Designing a minibinder for a DUF3793 family protein

How does a small helical protein cover an oily surface while satisfying the charges around it? This site on a DUF3793 family protein from Anaerostipes poses that problem: aromatic and aliphatic side chains lie beside arginines, lysines and aspartates, which are costly to bury without partners. Every structure and outcome here comes from computational prediction, and none from an experiment.

Target: MGEKTLSDLIVEQCAPTLAGMKCGSLFNYRYQGTTAARQEIRSWNQRLNPCGLYLEELKWREESVLVYVYRRKDLDQRLREEGIAELLSDFGYSGTEAGDCLSHLKSRLLADDFPHEIGVFLDYPLGDVLGFIENRGMNCRLCGMWKVYCDQCEALKLFKKYKKCKEVYWKLYQQGRGILKMTVAA

Starting binder, 63 residues: MREILERWKQYLEQFPELGDFLLDDMIDQLNKELERNPILREELIEEAKEIIAEFKEYLKRFQ

Predicted structure:
Amino acid sequence: MGEKTLSDLIVEQCAPTLAGMKCGSLFNYRYQGTTAARQEIRSWNQRLNPCGLYLEELKWREESVLVYVYRRKDLDQRLREEGIAELLSDFGYSGTEAGDCLSHLKSRLLADDFPHEIGVFLDYPLGDVLGFIENRGMNCRLCGMWKVYCDQCEALKLFKKYKKCKEVYWKLYQQGRGILKMTVAA
Amino acid sequence: MREILERWKQYLEQFPELGDFLLDDMIDQLNKELERNPILREELIEEAKEIIAEFKEYLKRFQ
Repeated sequence: MGEKTLSDLIVEQCAPTLAGMKCGSLFNYRYQGTTAARQEIRSWNQRLNPCGLYLEELKWREESVLVYVYRRKDLDQRLREEGIAELLSDFGYSGTEAGDCLSHLKSRLLADDFPHEIGVFLDYPLGDVLGFIENRGMNCRLCGMWKVYCDQCEALKLFKKYKKCKEVYWKLYQQGRGILKMTVAA
Repeated sequence: MREILERWKQYLEQFPELGDFLLDDMIDQLNKELERNPILREELIEEAKEIIAEFKEYLKRFQ
């Protein structure tokens, strides 16, 4: 009944991205009307783009839209990381420019399969992304041995960091702090 | 159609933050399956409703 506003979702779901800890976050926004929703997203882009953050509408449905909030410079760097461009090329991505990659991700989201590589855009460690892909039976040609940069202990530290960030941001937001004042500019 | 349920449960386990989106995505896949088999549509609709209910219950584990 009480659907969350776009503002609520940006804080609740994207706090680590606003704080500069990850390159991007995703959420499903349940909207009332498409015109109003598009205007809200445009308005947030106008406010956040000067900080280097962008909202991208990845997939529209009748009553919801998948929204990606990202730090463009960080995403560009992420897409150029060792192994990531090779992984994405196996799913039909060409180049490492954020705009082109996001356009291809949109086409992937329209296909019958869920895009297993989406963890790249969520800044998941490459080893975790590849582990998920291998469990799904996808043939991904990956060369060499991959070094796990984040073992189980390091992954838990990262999860704690994100969880704490979300808790702090939600509390400040509930107390009236503006989203821009909680956003770390690129 | 039960294969769809098991696949989307695996996606939810990997991407729990996308649970609401994954519900919508699974429903899209079920609708595509219903369109593929129009002769059995009515029987398959009841199975699809059961699958949706099971996924919603599973989704609660991640909330």

Each candidate is made from the best design so far, called the reference, and compared with it.

1. What happens if F21L replaces a ring in the binder's second helix with leucine? Prediction: The candidate ranks worse. F21 lies against target L66, L109 and F114, as well as N28, K59 and R61. The leucine variant cannot be placed reliably, so poorer filling of this space is only an inference.

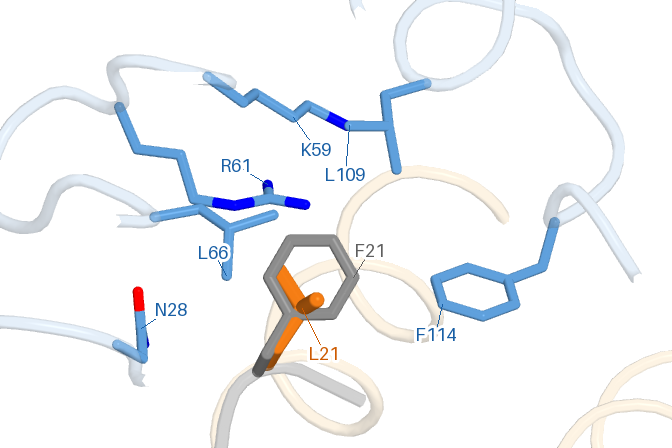
F21L, with the old side chain gray, the new one orange, and target N28, K59, R61, L66, L109 and F114 blue. In every panel, a dashed line is a polar contact in that particular model; a bond that most other predictions lack is treated as absent in the text.

2. What if Y11N, Q14Y and F15W redistribute the rings on the first helix and adjoining loop? Prediction: Predicted binding is weaker. N11 still touches target F114 and hydrogen-bonds to H116, but loses F132. Y14 keeps the contact with target F132, and W15 exchanges target L122 for H116. Disturbed aromatic packing may be responsible, but no substitution is isolated.

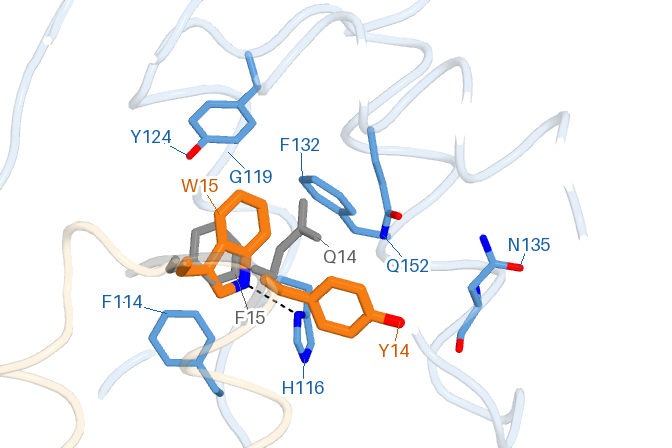
F15W and Q14Y, with target residues including F114, H116, Y124 and F132.

3. Does L59V, shortening a side chain in the third helix, matter? Prediction: Predicted binding is unchanged. Neither residue steadily touches the target. Binder F15 loses contact with target F132, at no apparent cost.

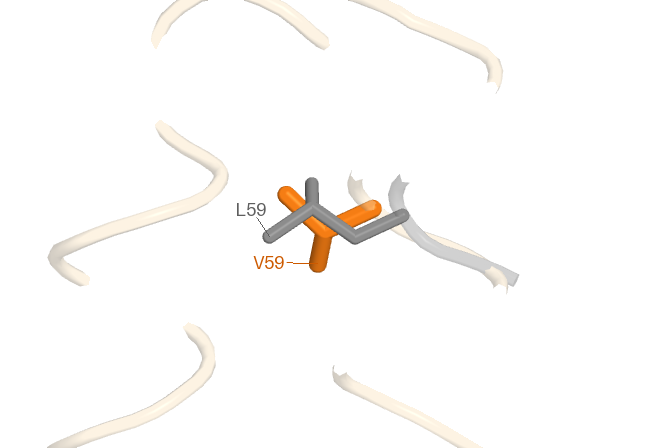
L59V, with no target residue close enough to draw.

4. What does removing a first-helix charge with R7Q do? Prediction: The candidate ranks level with the reference. R7 sits near the like charge of target R136, whereas Q7 has no steady partner. Any relief may be small, or offset as binder Q29 loses its hydrogen bond to the target's D112 backbone.

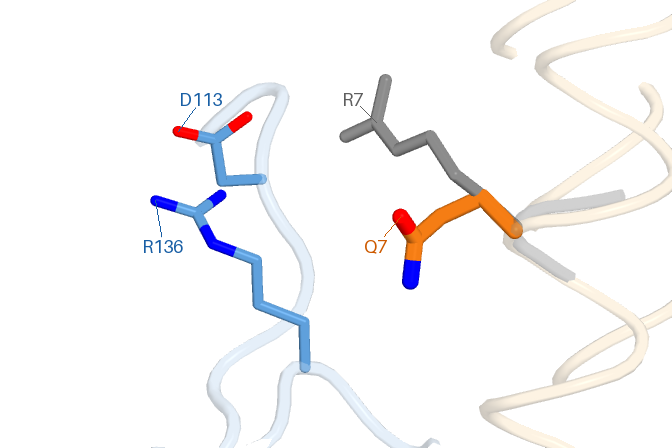
R7Q, with target D113 and R136.

5. How does Q10M, a less polar choice in the same helix, fare? Prediction: It is an equivalent predicted binder. Glutamine grazes target F132 and R136, while methionine rests against both and G137. Extra contact need not mean a better design.

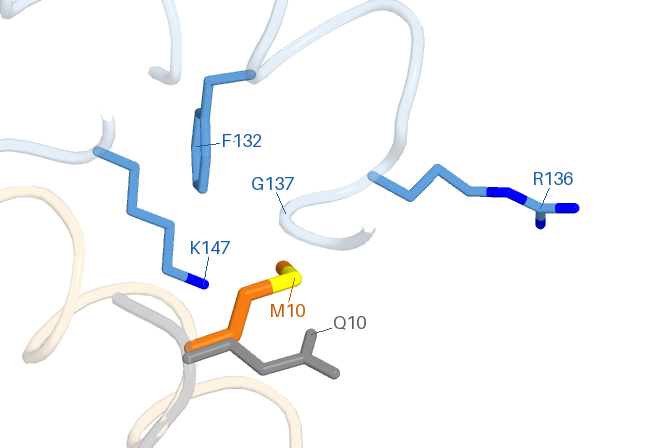
Q10M, with target F132, R136, G137 and K147.

6. What if Q29K adds a positive charge to the second helix? Prediction: The ranking holds steady. Glutamine touches target D112 and hydrogen-bonds to its backbone. Lysine only brushes D112, forming no salt bridge despite the opposite charges.

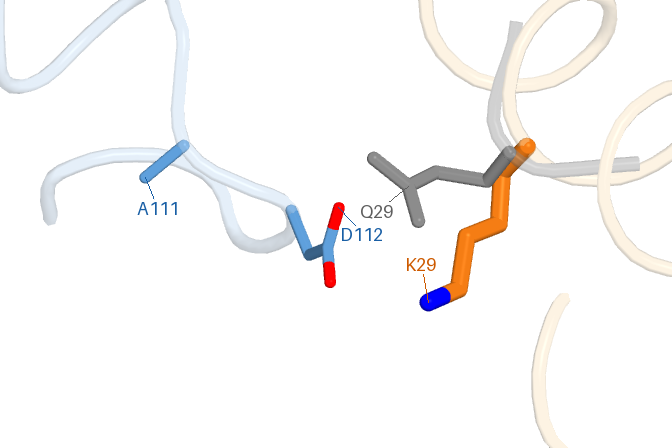
Q29K, with target A111 and D112.

7. What follows when R7W, D20Q and D28F remove charges from the first two helices? Prediction: This is a poorer predicted binder. In the reference, R7 lies near target R136, D20 pairs with target R30 and hydrogen-bonds to N28, and binder D28 pairs with target R61. Losing the acids is a plausible cause, but the substitutions come together and the new placement is too uncertain to read.

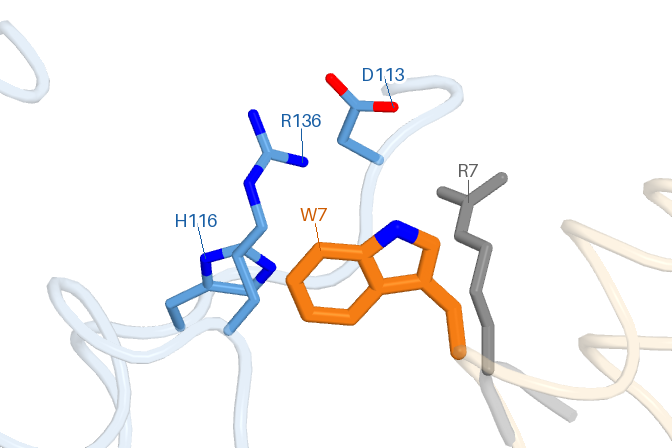
R7W, with target D113, H116 and R136.

8. Does a ring in the first helix, Q10Y, change things? Prediction: Predicted binding stays about the same. Where glutamine makes glancing contact, tyrosine hydrogen-bonds to the backbones of target F132 and R136 and leans on R136. These bonds may merely replace bonds to water.

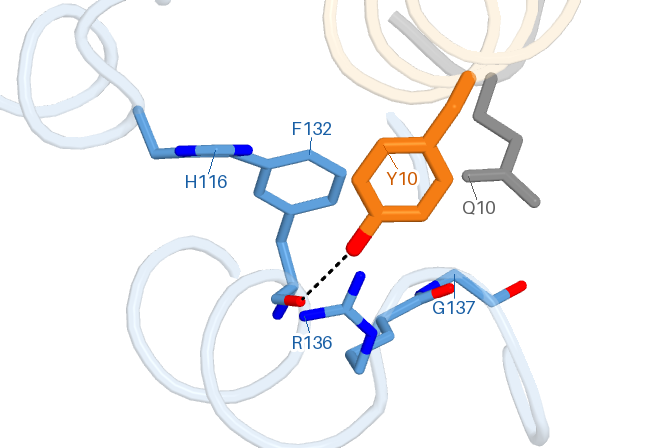
Q10Y, with target H116, F132, R136 and G137.

9. What about lengthening a second-helix acid with D24E? Prediction: The substitution is expected to be neutral. Both acids hydrogen-bond to target N28 and S64 and pair with R30. Glutamate adds a salt bridge to target R61, while binder D20 loses packing against target N28, perhaps an even trade.

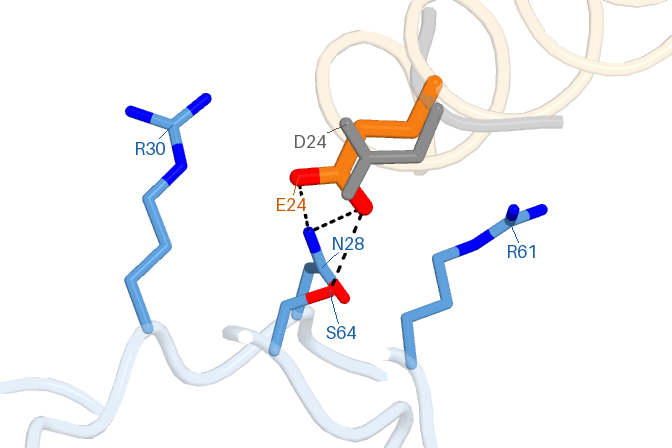
D24E, with target N28, R30, R61 and S64.

10. One turn along, what does D28Y do? Prediction: Predicted binding is reduced, and the starting design remains the reference. Tyrosine lies against target R61 but cannot keep aspartate's salt bridge. Binder F15, F21 and D24 also lose packing against target F132, L109 and R61, respectively. This suggests that an acid suits position 28 better than a bulky ring, consistent with candidate 7.

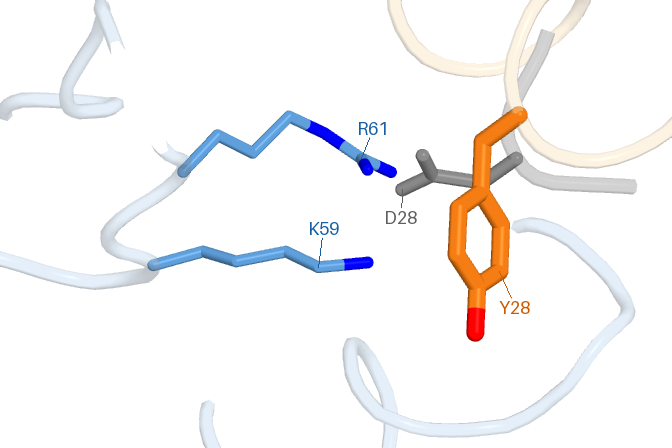
D28Y, with target K59 and R61.

11. How does Q14H, at the end of the first helix, compare? Prediction: It ranks better and becomes the reference. Glutamine touches target F132. Histidine also reaches target Y124, W146 and K147, hydrogen-bonding to the K147 backbone and, through its own backbone, to Y124. A compact polar ring seems to suit this aromatic patch, even though binder F15 loses target F132 and binder E17 loses its bond to Y124.

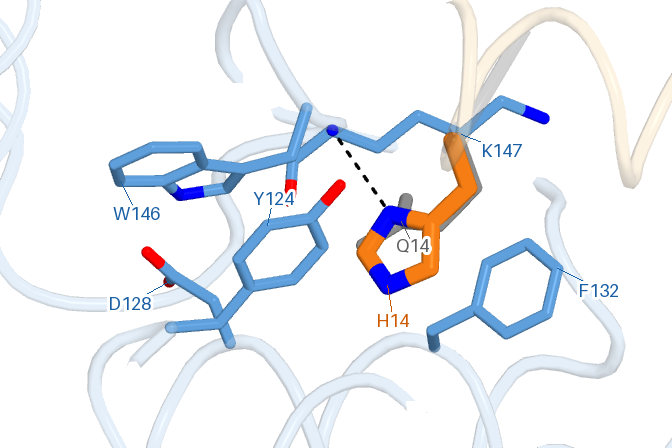
Q14H, with target Y124, D128, F132, W146 and K147.

12. What does an extra methylene in the second helix, D25E, bring? Prediction: Predicted binding is stronger, and E25 is carried forward. Both acids pair with target K59 and R61, so those bridges do not explain it. Elsewhere, binder W8 gains target F114 and binder E17 gains target L26 and Y124, while Q29 loses its bond to target D112. The binder may settle differently, or benefit from glutamate's greater tendency to form helices.

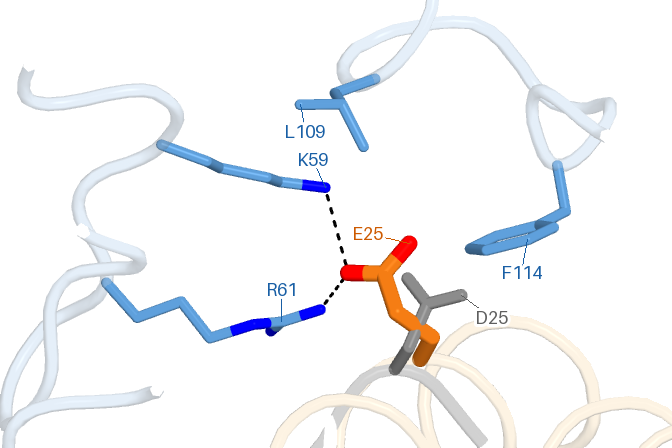
D25E, with target K59, R61, L109 and F114.

13. What if E17N and L18I in the loop accompany I45E in the third helix? Prediction: This is a better predicted binder, and all three are kept. E17 pairs with target K22, touches L26 and L122, and bonds to Y124; N17 instead hydrogen-bonds to the target's L26 backbone. I18 retains target L26 and F114 while exchanging L66 for F27. Position 45 has no steady contact either way. Binder R7 and Y11 gain target D113, and F21 loses target L109. The loop may fit better, but the credit cannot be divided.

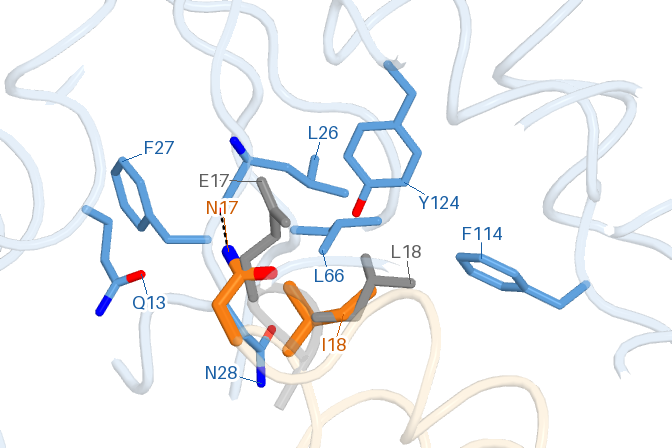
L18I and E17N, with target residues including L26, F27, L66, F114 and Y124.

14. What is the effect of I39H, a more polar residue in a later binder loop? Prediction: Predicted binding is improved, and H39 joins the reference. Neither side chain steadily touches the target, so contacts leave this result unexplained.

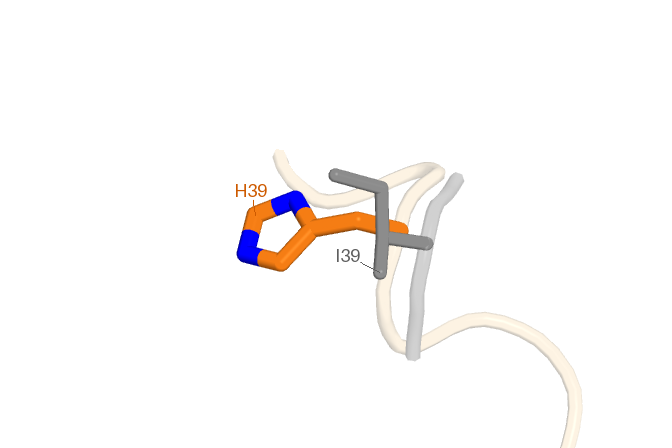
I39H, with no target residue near enough to show.

15. Back in the first helix, how does Q10H fare? Prediction: It ranks about the same. In this reference, Q10 already touches target F132 and G137 and hydrogen-bonds to K147. Histidine keeps these, adding target M138 and a bond to the G137 backbone. As with methionine and tyrosine, added contact here brings no clear gain.

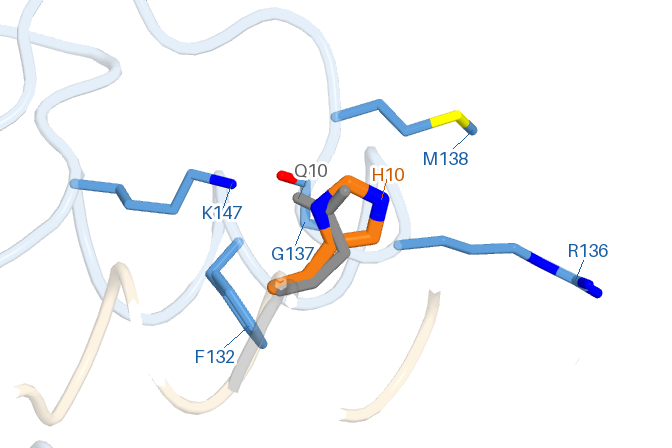
Q10H, with target F132, R136, G137, M138 and K147.

16. How does the second-helix substitution Q29K behave in the present reference? Prediction: Predicted binding is again unchanged. This time glutamine skims target D112 and lysine rests against it, still without a salt bridge. Binder W8 shifts from target F114 to D113.

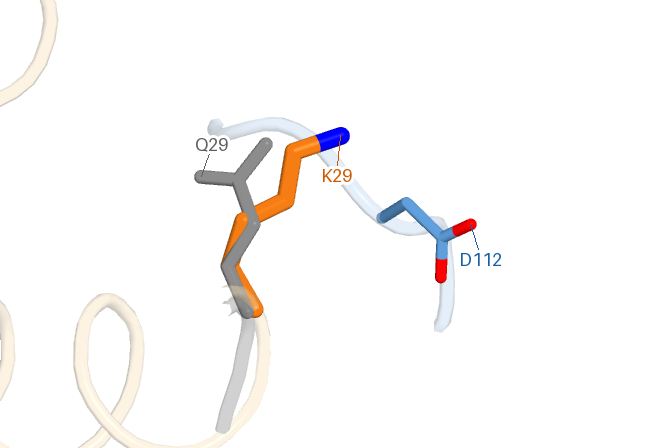
Q29K, with target D112.

17. What if E25L makes a second-helix acid nonpolar? Prediction: The candidate is a comparable predicted binder, and the reference keeps E25. Leucine gives up the bridges to target K59 and R61, only grazing them and F114. Binder D24 loses its backbone bond to target R61, and at target D112, binder R36 loses a bridge while K32 gains packing. Charge at position 25 appears dispensable. Leucine and glutamate both favor helices more than aspartate does, which could explain this result and candidate 12 together.

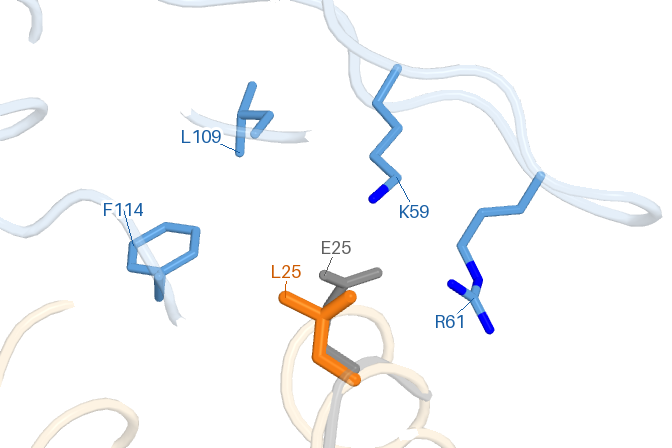
E25L, with target K59, R61, L109 and F114.

The best design is candidate 14, carrying Q14H, E17N, L18I, D25E, I39H and I45E. It ranks far better than the start, and its interface is predicted with confidence.

Final binder: MREILERWKQYLEHFPNIGDFLLDEMIDQLNKELERNPHLREELEEEAKEIIAEFKEYLKRFQ

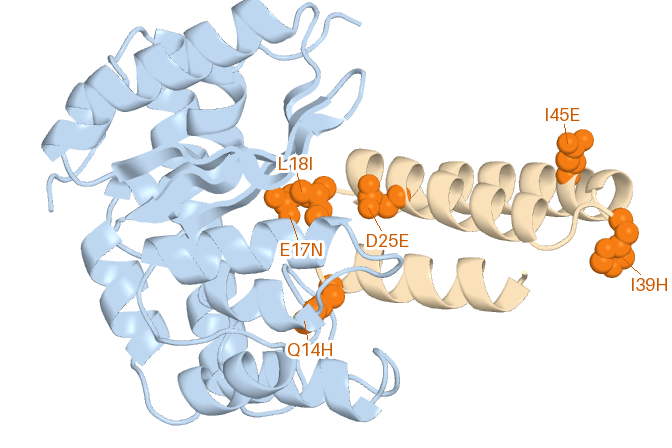
The final complex, with the target pale blue, the binder pale orange and side chains that differ from the start as orange spheres.

So what does this target want? The predictions favor a nonpolar center, with binder W8, Y11, F15, I18, F21 and L22 around target F114, and histidine at position 14 against target Y124, F132, W146 and K147. They also favor N17, I18 and E45 as a set, and H39 for reasons the contacts do not show. Along the second helix, D20 hydrogen-bonds to target N28, either acid serves at position 24, and D28 pairs with target R61. Position 25 takes glutamate or leucine, while positions 10 and 29 tolerate the alternatives tried.

The predictions argue against shrinking F21 to leucine, replacing D28 with an aromatic residue, or combining Y11N, Q14Y and F15W. They also caution against judging a substitution by added contacts alone.